Target, a DUF2508 domain-containing protein from Bacillota: MNKRKQNKYSMLTEGEKLLLAIQEIQTRLICARQGFEAATDEALVDSYIFEITALQKKYDFFLKTAKEMGLTMPFRKIG

Starting design, a 77-residue minibinder: PPSDADRIRDAIDDIETAAFLLSQVAEILPSLVRQLEQLGGGPDAPRKLRVYARQGRFARQLRERAEELLERAARAV

All structures and effects on binding described here were computed predictions, plausible but not measured.

## Candidate 1: R65K

The R65K variant gave predicted affinity on a par with the starting design. Neither arginine nor lysine made a lasting target contact from this position on the binder's second helix, and the charge was unchanged. The starting design remained the reference, the best design so far.

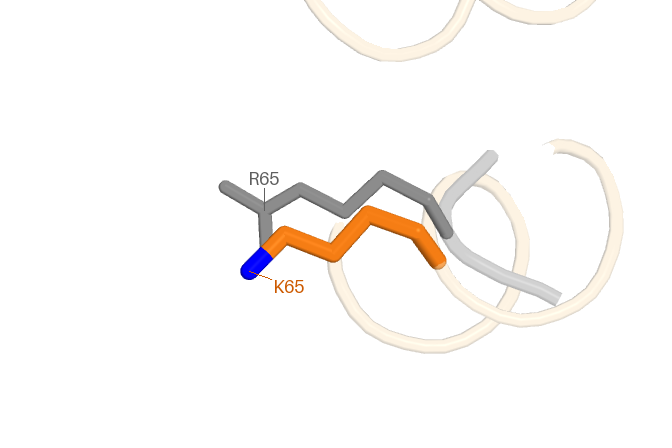
R65K, with no target residue near enough to draw; close-ups show old side chains in gray, new ones in orange and target residues in blue. These views use one predicted model apiece and draw its polar contacts as dashes; the discussion ignores those that don't recur across predictions.

## Candidate 2: Q55K

Where Q55K was made, predicted affinity climbed. On helix 2, the glutamine had rested against target F36 and V45 and hydrogen-bonded to the F36 backbone. Lysine kept these contacts and added hydrogen bonds to the backbone of target E37 and A39. A target helix ends here, and its exposed carbonyl oxygens probably suited the ammonium group. Q55K entered the reference.

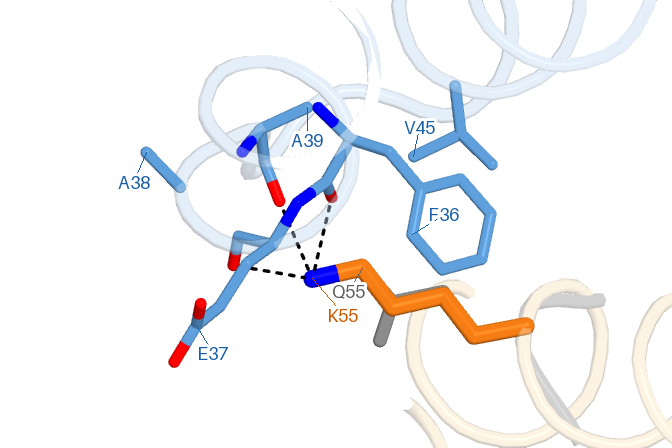
Q55K with target F36, E37, A39 and V45.

## Candidate 3: D13I

With D13I in place, the target was predicted to be engaged better than by the reference. On helix 1, a salt bridge to target K67 gave way to packing against L63, K67 and M73. The binder shifted: its D14 took over the K67 salt bridge and its F20 reached target L29, although its E27 lost a salt bridge to target R33. Covering a nonpolar patch while keeping K67 paired may explain the gain. D13I was carried forward.

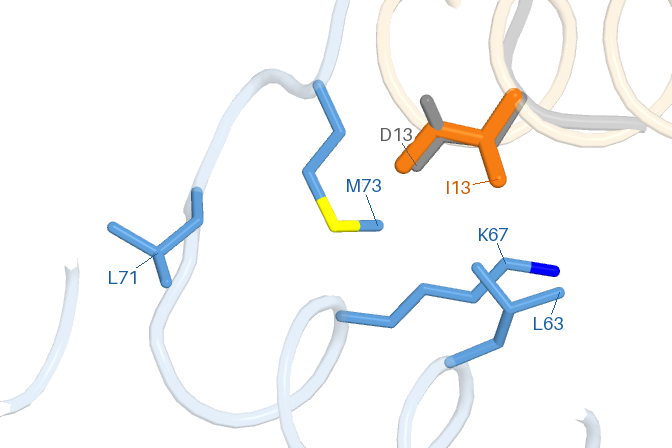
D13I with target L63, K67, L71 and M73, the old binder laid onto the new pose.

## Candidate 4: S31D

With S31D, the binder was predicted to hold the target far more loosely than the reference did. The helix 1 serine had lain against target E37, so aspartate brought two negative charges together, and repulsion was the likely cost. The salt bridge from binder D14 to target K67 also disappeared. The substitution was dropped.

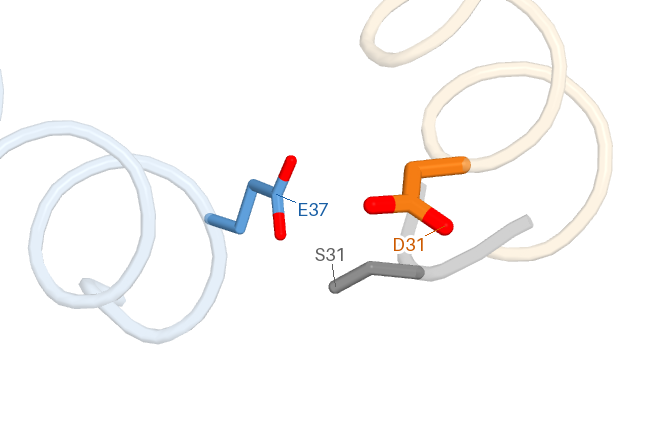
S31D beside target E37.

## Candidate 5: I28W

Against the reference, I28W lost on predicted binding. The helix 1 isoleucine had packed against target R33 and F36, and tryptophan reached E37 and I52 as well. However, binder D14 lost its salt bridge to target K67, and binder E27 its packing against target R33. The bulky ring may have disturbed the fit elsewhere along the helix. I28 stayed.

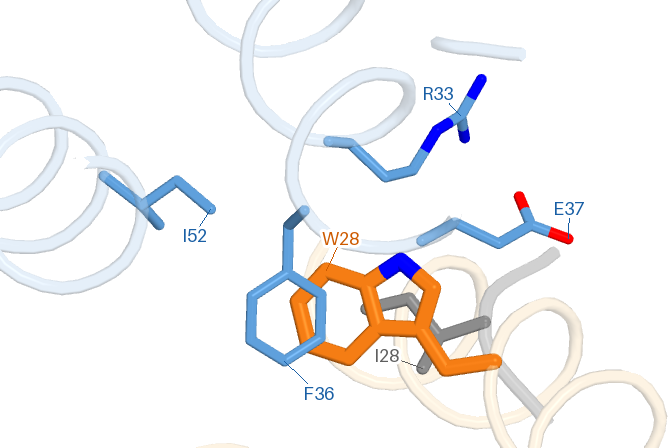
I28W with target R33, F36, E37 and I52.

## Candidate 6: A19I, I28Y and V51Q

For modelled binding, the combination of A19I, I28Y and V51Q was very harmful. Position 19, on helix 1, had no persistent target contact before or after. Y28 added target E37 to the isoleucine's contacts, while Q51, on helix 2, kept target E42 but lost V45. Bulk at 28 or lost nonpolar packing at 51 could have been responsible, but the effects could not be separated. None was kept.

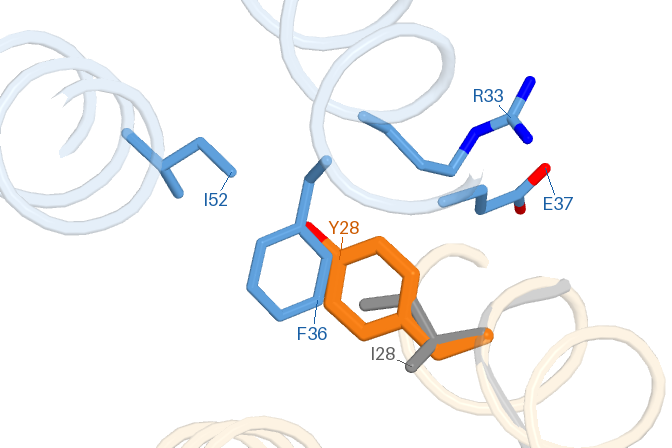
I28Y with target R33, F36, E37 and I52.

## Candidate 7: E27R

The E27R variant showed about the same predicted affinity as the reference. The helix 1 glutamate had leaned on target R33, close to the negative charge of target E37. Arginine also touched R33 and hydrogen-bonded to the backbone of target G79. Trading one like-charged neighbour for another perhaps left the balance even. The reference was unchanged.

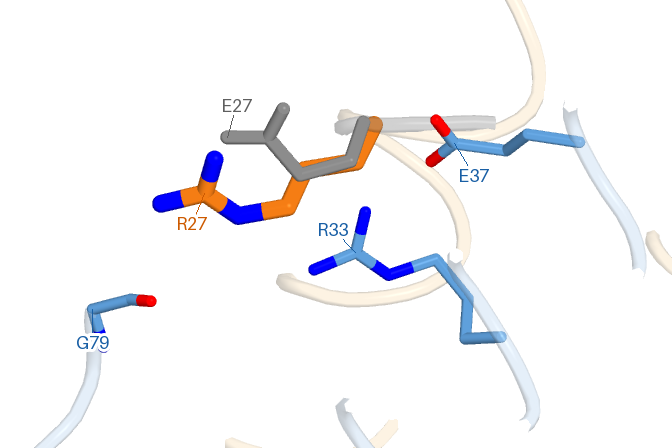
E27R with target R33, E37 and G79.

## Candidate 8: V51E

When V51E was introduced, predicted affinity fell steeply. Valine had sat against target E42 and V45, but the variant could not be placed reliably, so its contacts were unknown. A carboxylate was plausibly ill suited to a partly nonpolar site near the target's acidic D41 and E42. Valine was retained.

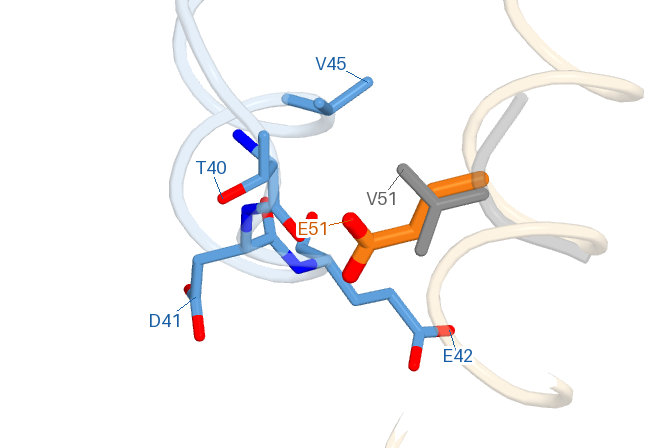
V51E laid onto the earlier design's pose, with target T40, D41, E42 and V45.

## Candidate 9: E16Q

Carrying E16Q, the binder was expected to engage the target better than the reference did. The helix 1 glutamate had packed against target F75, whereas glutamine only grazed P74, F75 and I78. The substitution removed a charge with little change in size, but the contacts did not explain the gain. E16Q joined Q55K and D13I in the reference.

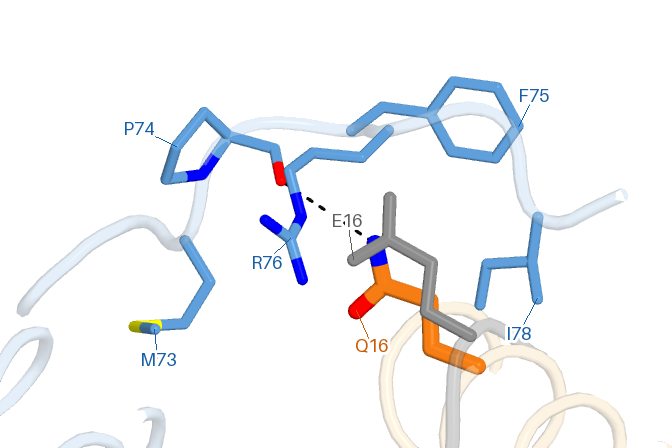
E16Q with target P74, F75 and I78.

## Candidate 10: Q24M

As for Q24M, the binder was predicted to hold the target much as the reference did. The helix 1 glutamine had both packed against target R33 and hydrogen-bonded to it. Methionine kept only the packing, which suggested that the hydrogen bond was dispensable. Q24 stayed.

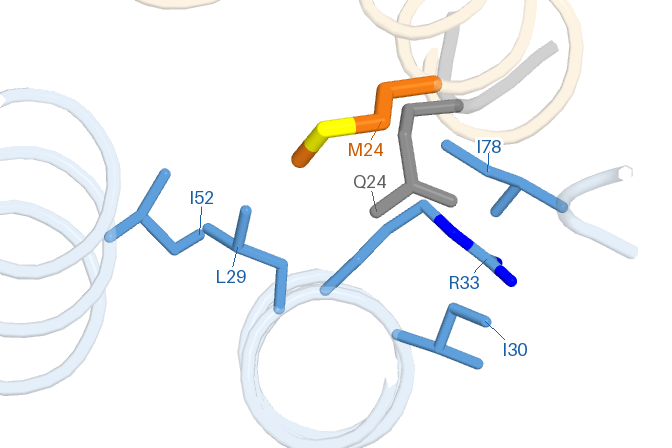
Q24M with target L29, I30 and R33.

## Candidate 11: R9V, D10S and I13V

Set against the reference, R9V, D10S and I13V together lost heavily on predicted binding. All lay on helix 1. Binder R9 had touched target L71 and hydrogen-bonded to its backbone, whereas V9 met target K67 instead. Binder S10 kept the aspartate's contact with K67 and added a hydrogen bond, and V13 still touched target L63. Losing the hold on L71 or shrinking residue 13 may have mattered, though neither was tested alone. All three were discarded.

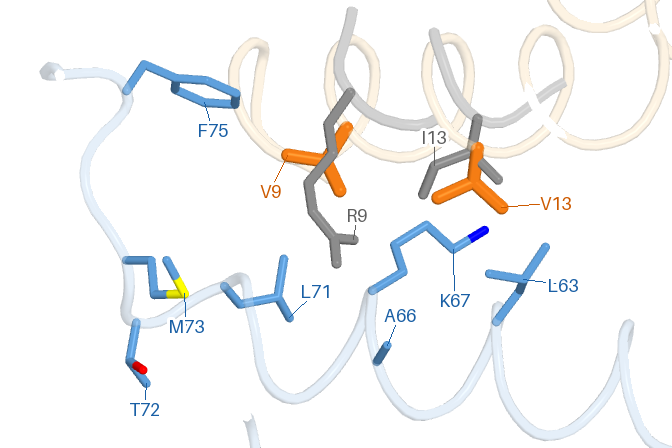
R9V and I13V with target L63, A66, K67 and L71.

## Candidate 12: S31D with Q16 present

For predicted binding, S31D was again very harmful, this time in a reference carrying E16Q. Aspartate once more sat close to target E37. The binder shifted, its R9 losing the hydrogen bond to target L71 and its V51 the contact with target V45. The repeat strengthened the case for charge repulsion, and S31 remained.

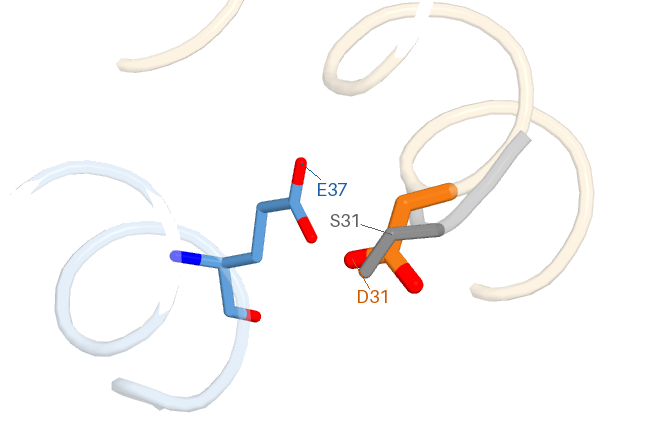
S31D beside target E37.

## Candidate 13: Q24K

The Q24K variant suffered a large loss of predicted affinity. Glutamine had hydrogen-bonded to target R33; with lysine, no dependable binding arrangement emerged. Since methionine had been tolerated, the missing bond alone was an unlikely cause, and a positive charge at this spot beside R33 was the more plausible one. The reference stood.

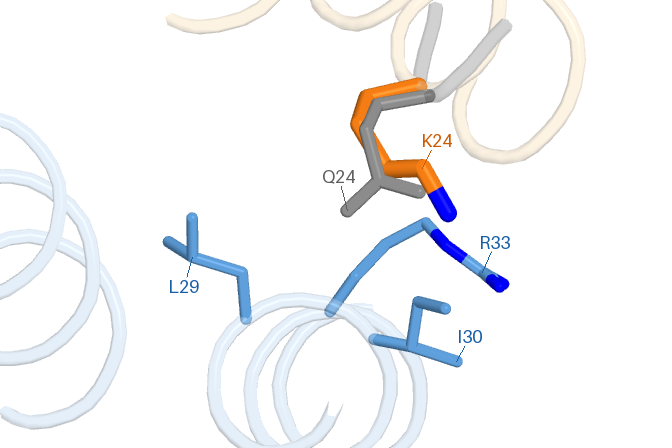
Q24K laid onto the earlier design's pose, with target L29, I30 and R33.

## Candidate 14: F20S, E27D and V51I

Where F20S, E27D and V51I were made together, computed affinity dropped sharply. On helix 1, F20 had covered target Q26, L29 and I30, none of which serine held. Binder D27 scarcely reached target R33, and I51 gained target D41 but lost V45. Removing the aromatic packing was a plausible cause, but the other substitutions could have contributed. None was carried forward.

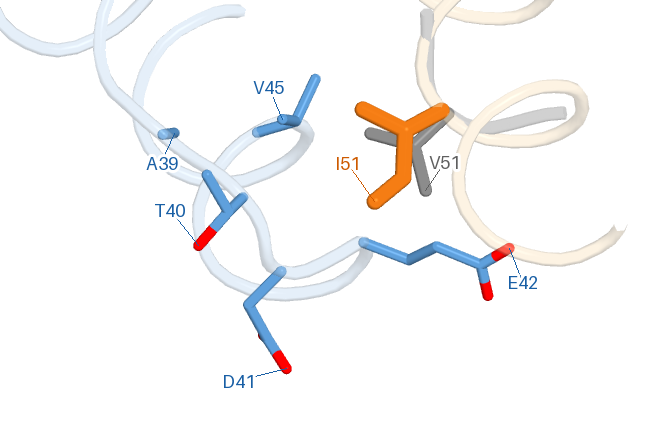
V51I with target T40, D41, E42 and V45.

## Candidate 15: R9V, D10W and F58I

With R9V, D10W and F58I in place, modelled engagement of the target was worse than for the reference. Binder V9 lacked the arginine's hydrogen bond to target L71, while W10 spread beyond target K67 to residues including L63, L71 and F75. On helix 2, I58 touched target F36, I49 and I52, as phenylalanine had. The tryptophan's wider reach did not yield a net gain, although no single substitution could be blamed. The set was dropped.

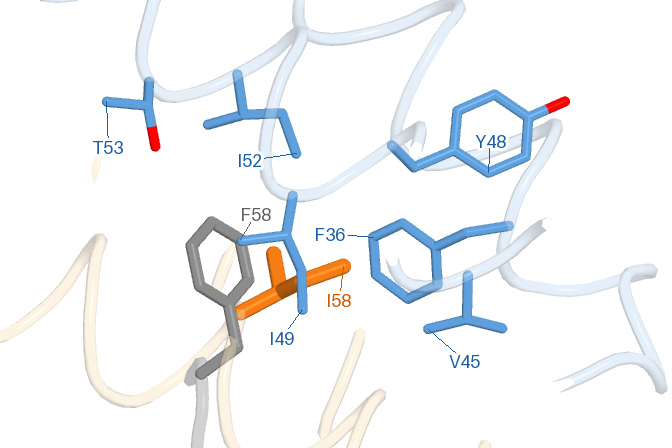
F58I with target F36, I49 and I52.

## Candidate 16: T17A, S23E and E27R

Given T17A, S23E and E27R, the binder was predicted to hold the target more tightly than the reference did. All lay on helix 1. Binder A17 kept the threonine's contact with target Y59, and position 23 had no stable target contact before or after. Binder R27 lay against target R33 despite their like charges. Binder F20 newly reached Y59, perhaps given room by the smaller alanine. E27R alone had been neutral in an earlier reference, and the credit could not be assigned. All three were kept.

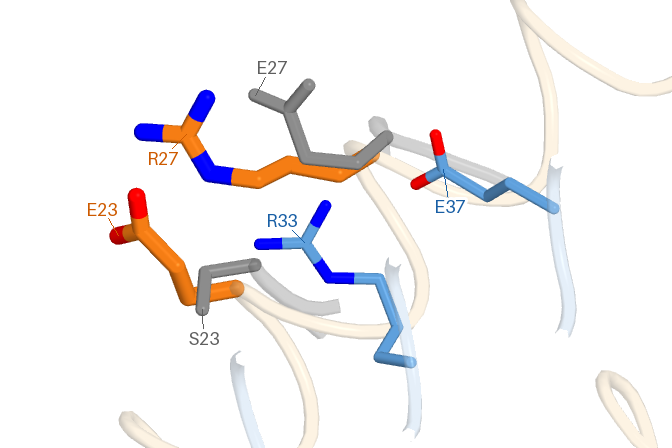
E27R and S23E with target R33 and E37.

## The final design and the target's preferences

Candidate 16 was the best overall, with predicted binding far better than that of the starting design. It carried D13I, E16Q, T17A, S23E, E27R and Q55K.

Final sequence: PPSDADRIRDAIIDIQAAAFLLEQVARILPSLVRQLEQLGGGPDAPRKLRVYARKGRFARQLRERAEELLERAARAV

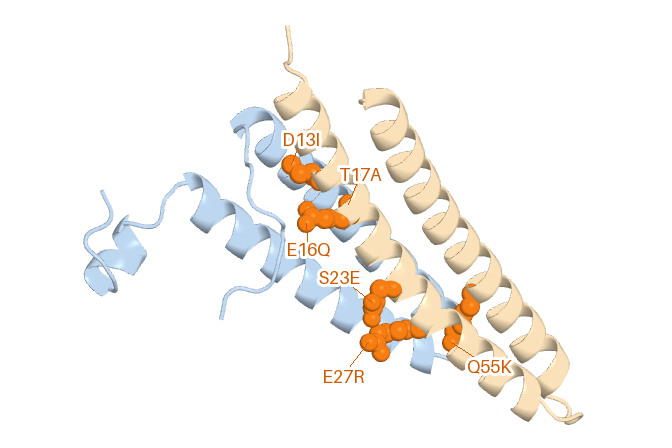
The final complex, with the target pale blue, the binder pale orange and side chains that differ from the start as orange spheres.

The predictions favored nonpolar packing along both binder helices. On helix 1, I13 met target L63, A66 and K67, F20 met target Q26, L29, I30 and Y59, and I28 met target R33 and F36. On helix 2, V51 lay against target E42 and V45, and F58 against target F36, I49 and I52. Support for the two phenylalanines came only from combined substitutions.

They also favored basic side chains that reached the target's backbone: binder K55 at F36, E37 and A39 and, less certainly, binder R9 at G70 and L71. Salt bridges joined binder D14, R54 and R65 to target K67, D46 and D60, respectively, though their individual worth was not established. Glutamine was preferred to glutamate at binder position 16, while 24 accepted glutamine or methionine and 27 either charge.

The predictions disfavored acidic residues at binder positions 31 and 51, near the target's own carboxylates, lysine at 24, and a large aromatic ring at 28, where the compact isoleucine fared better despite touching less of the target.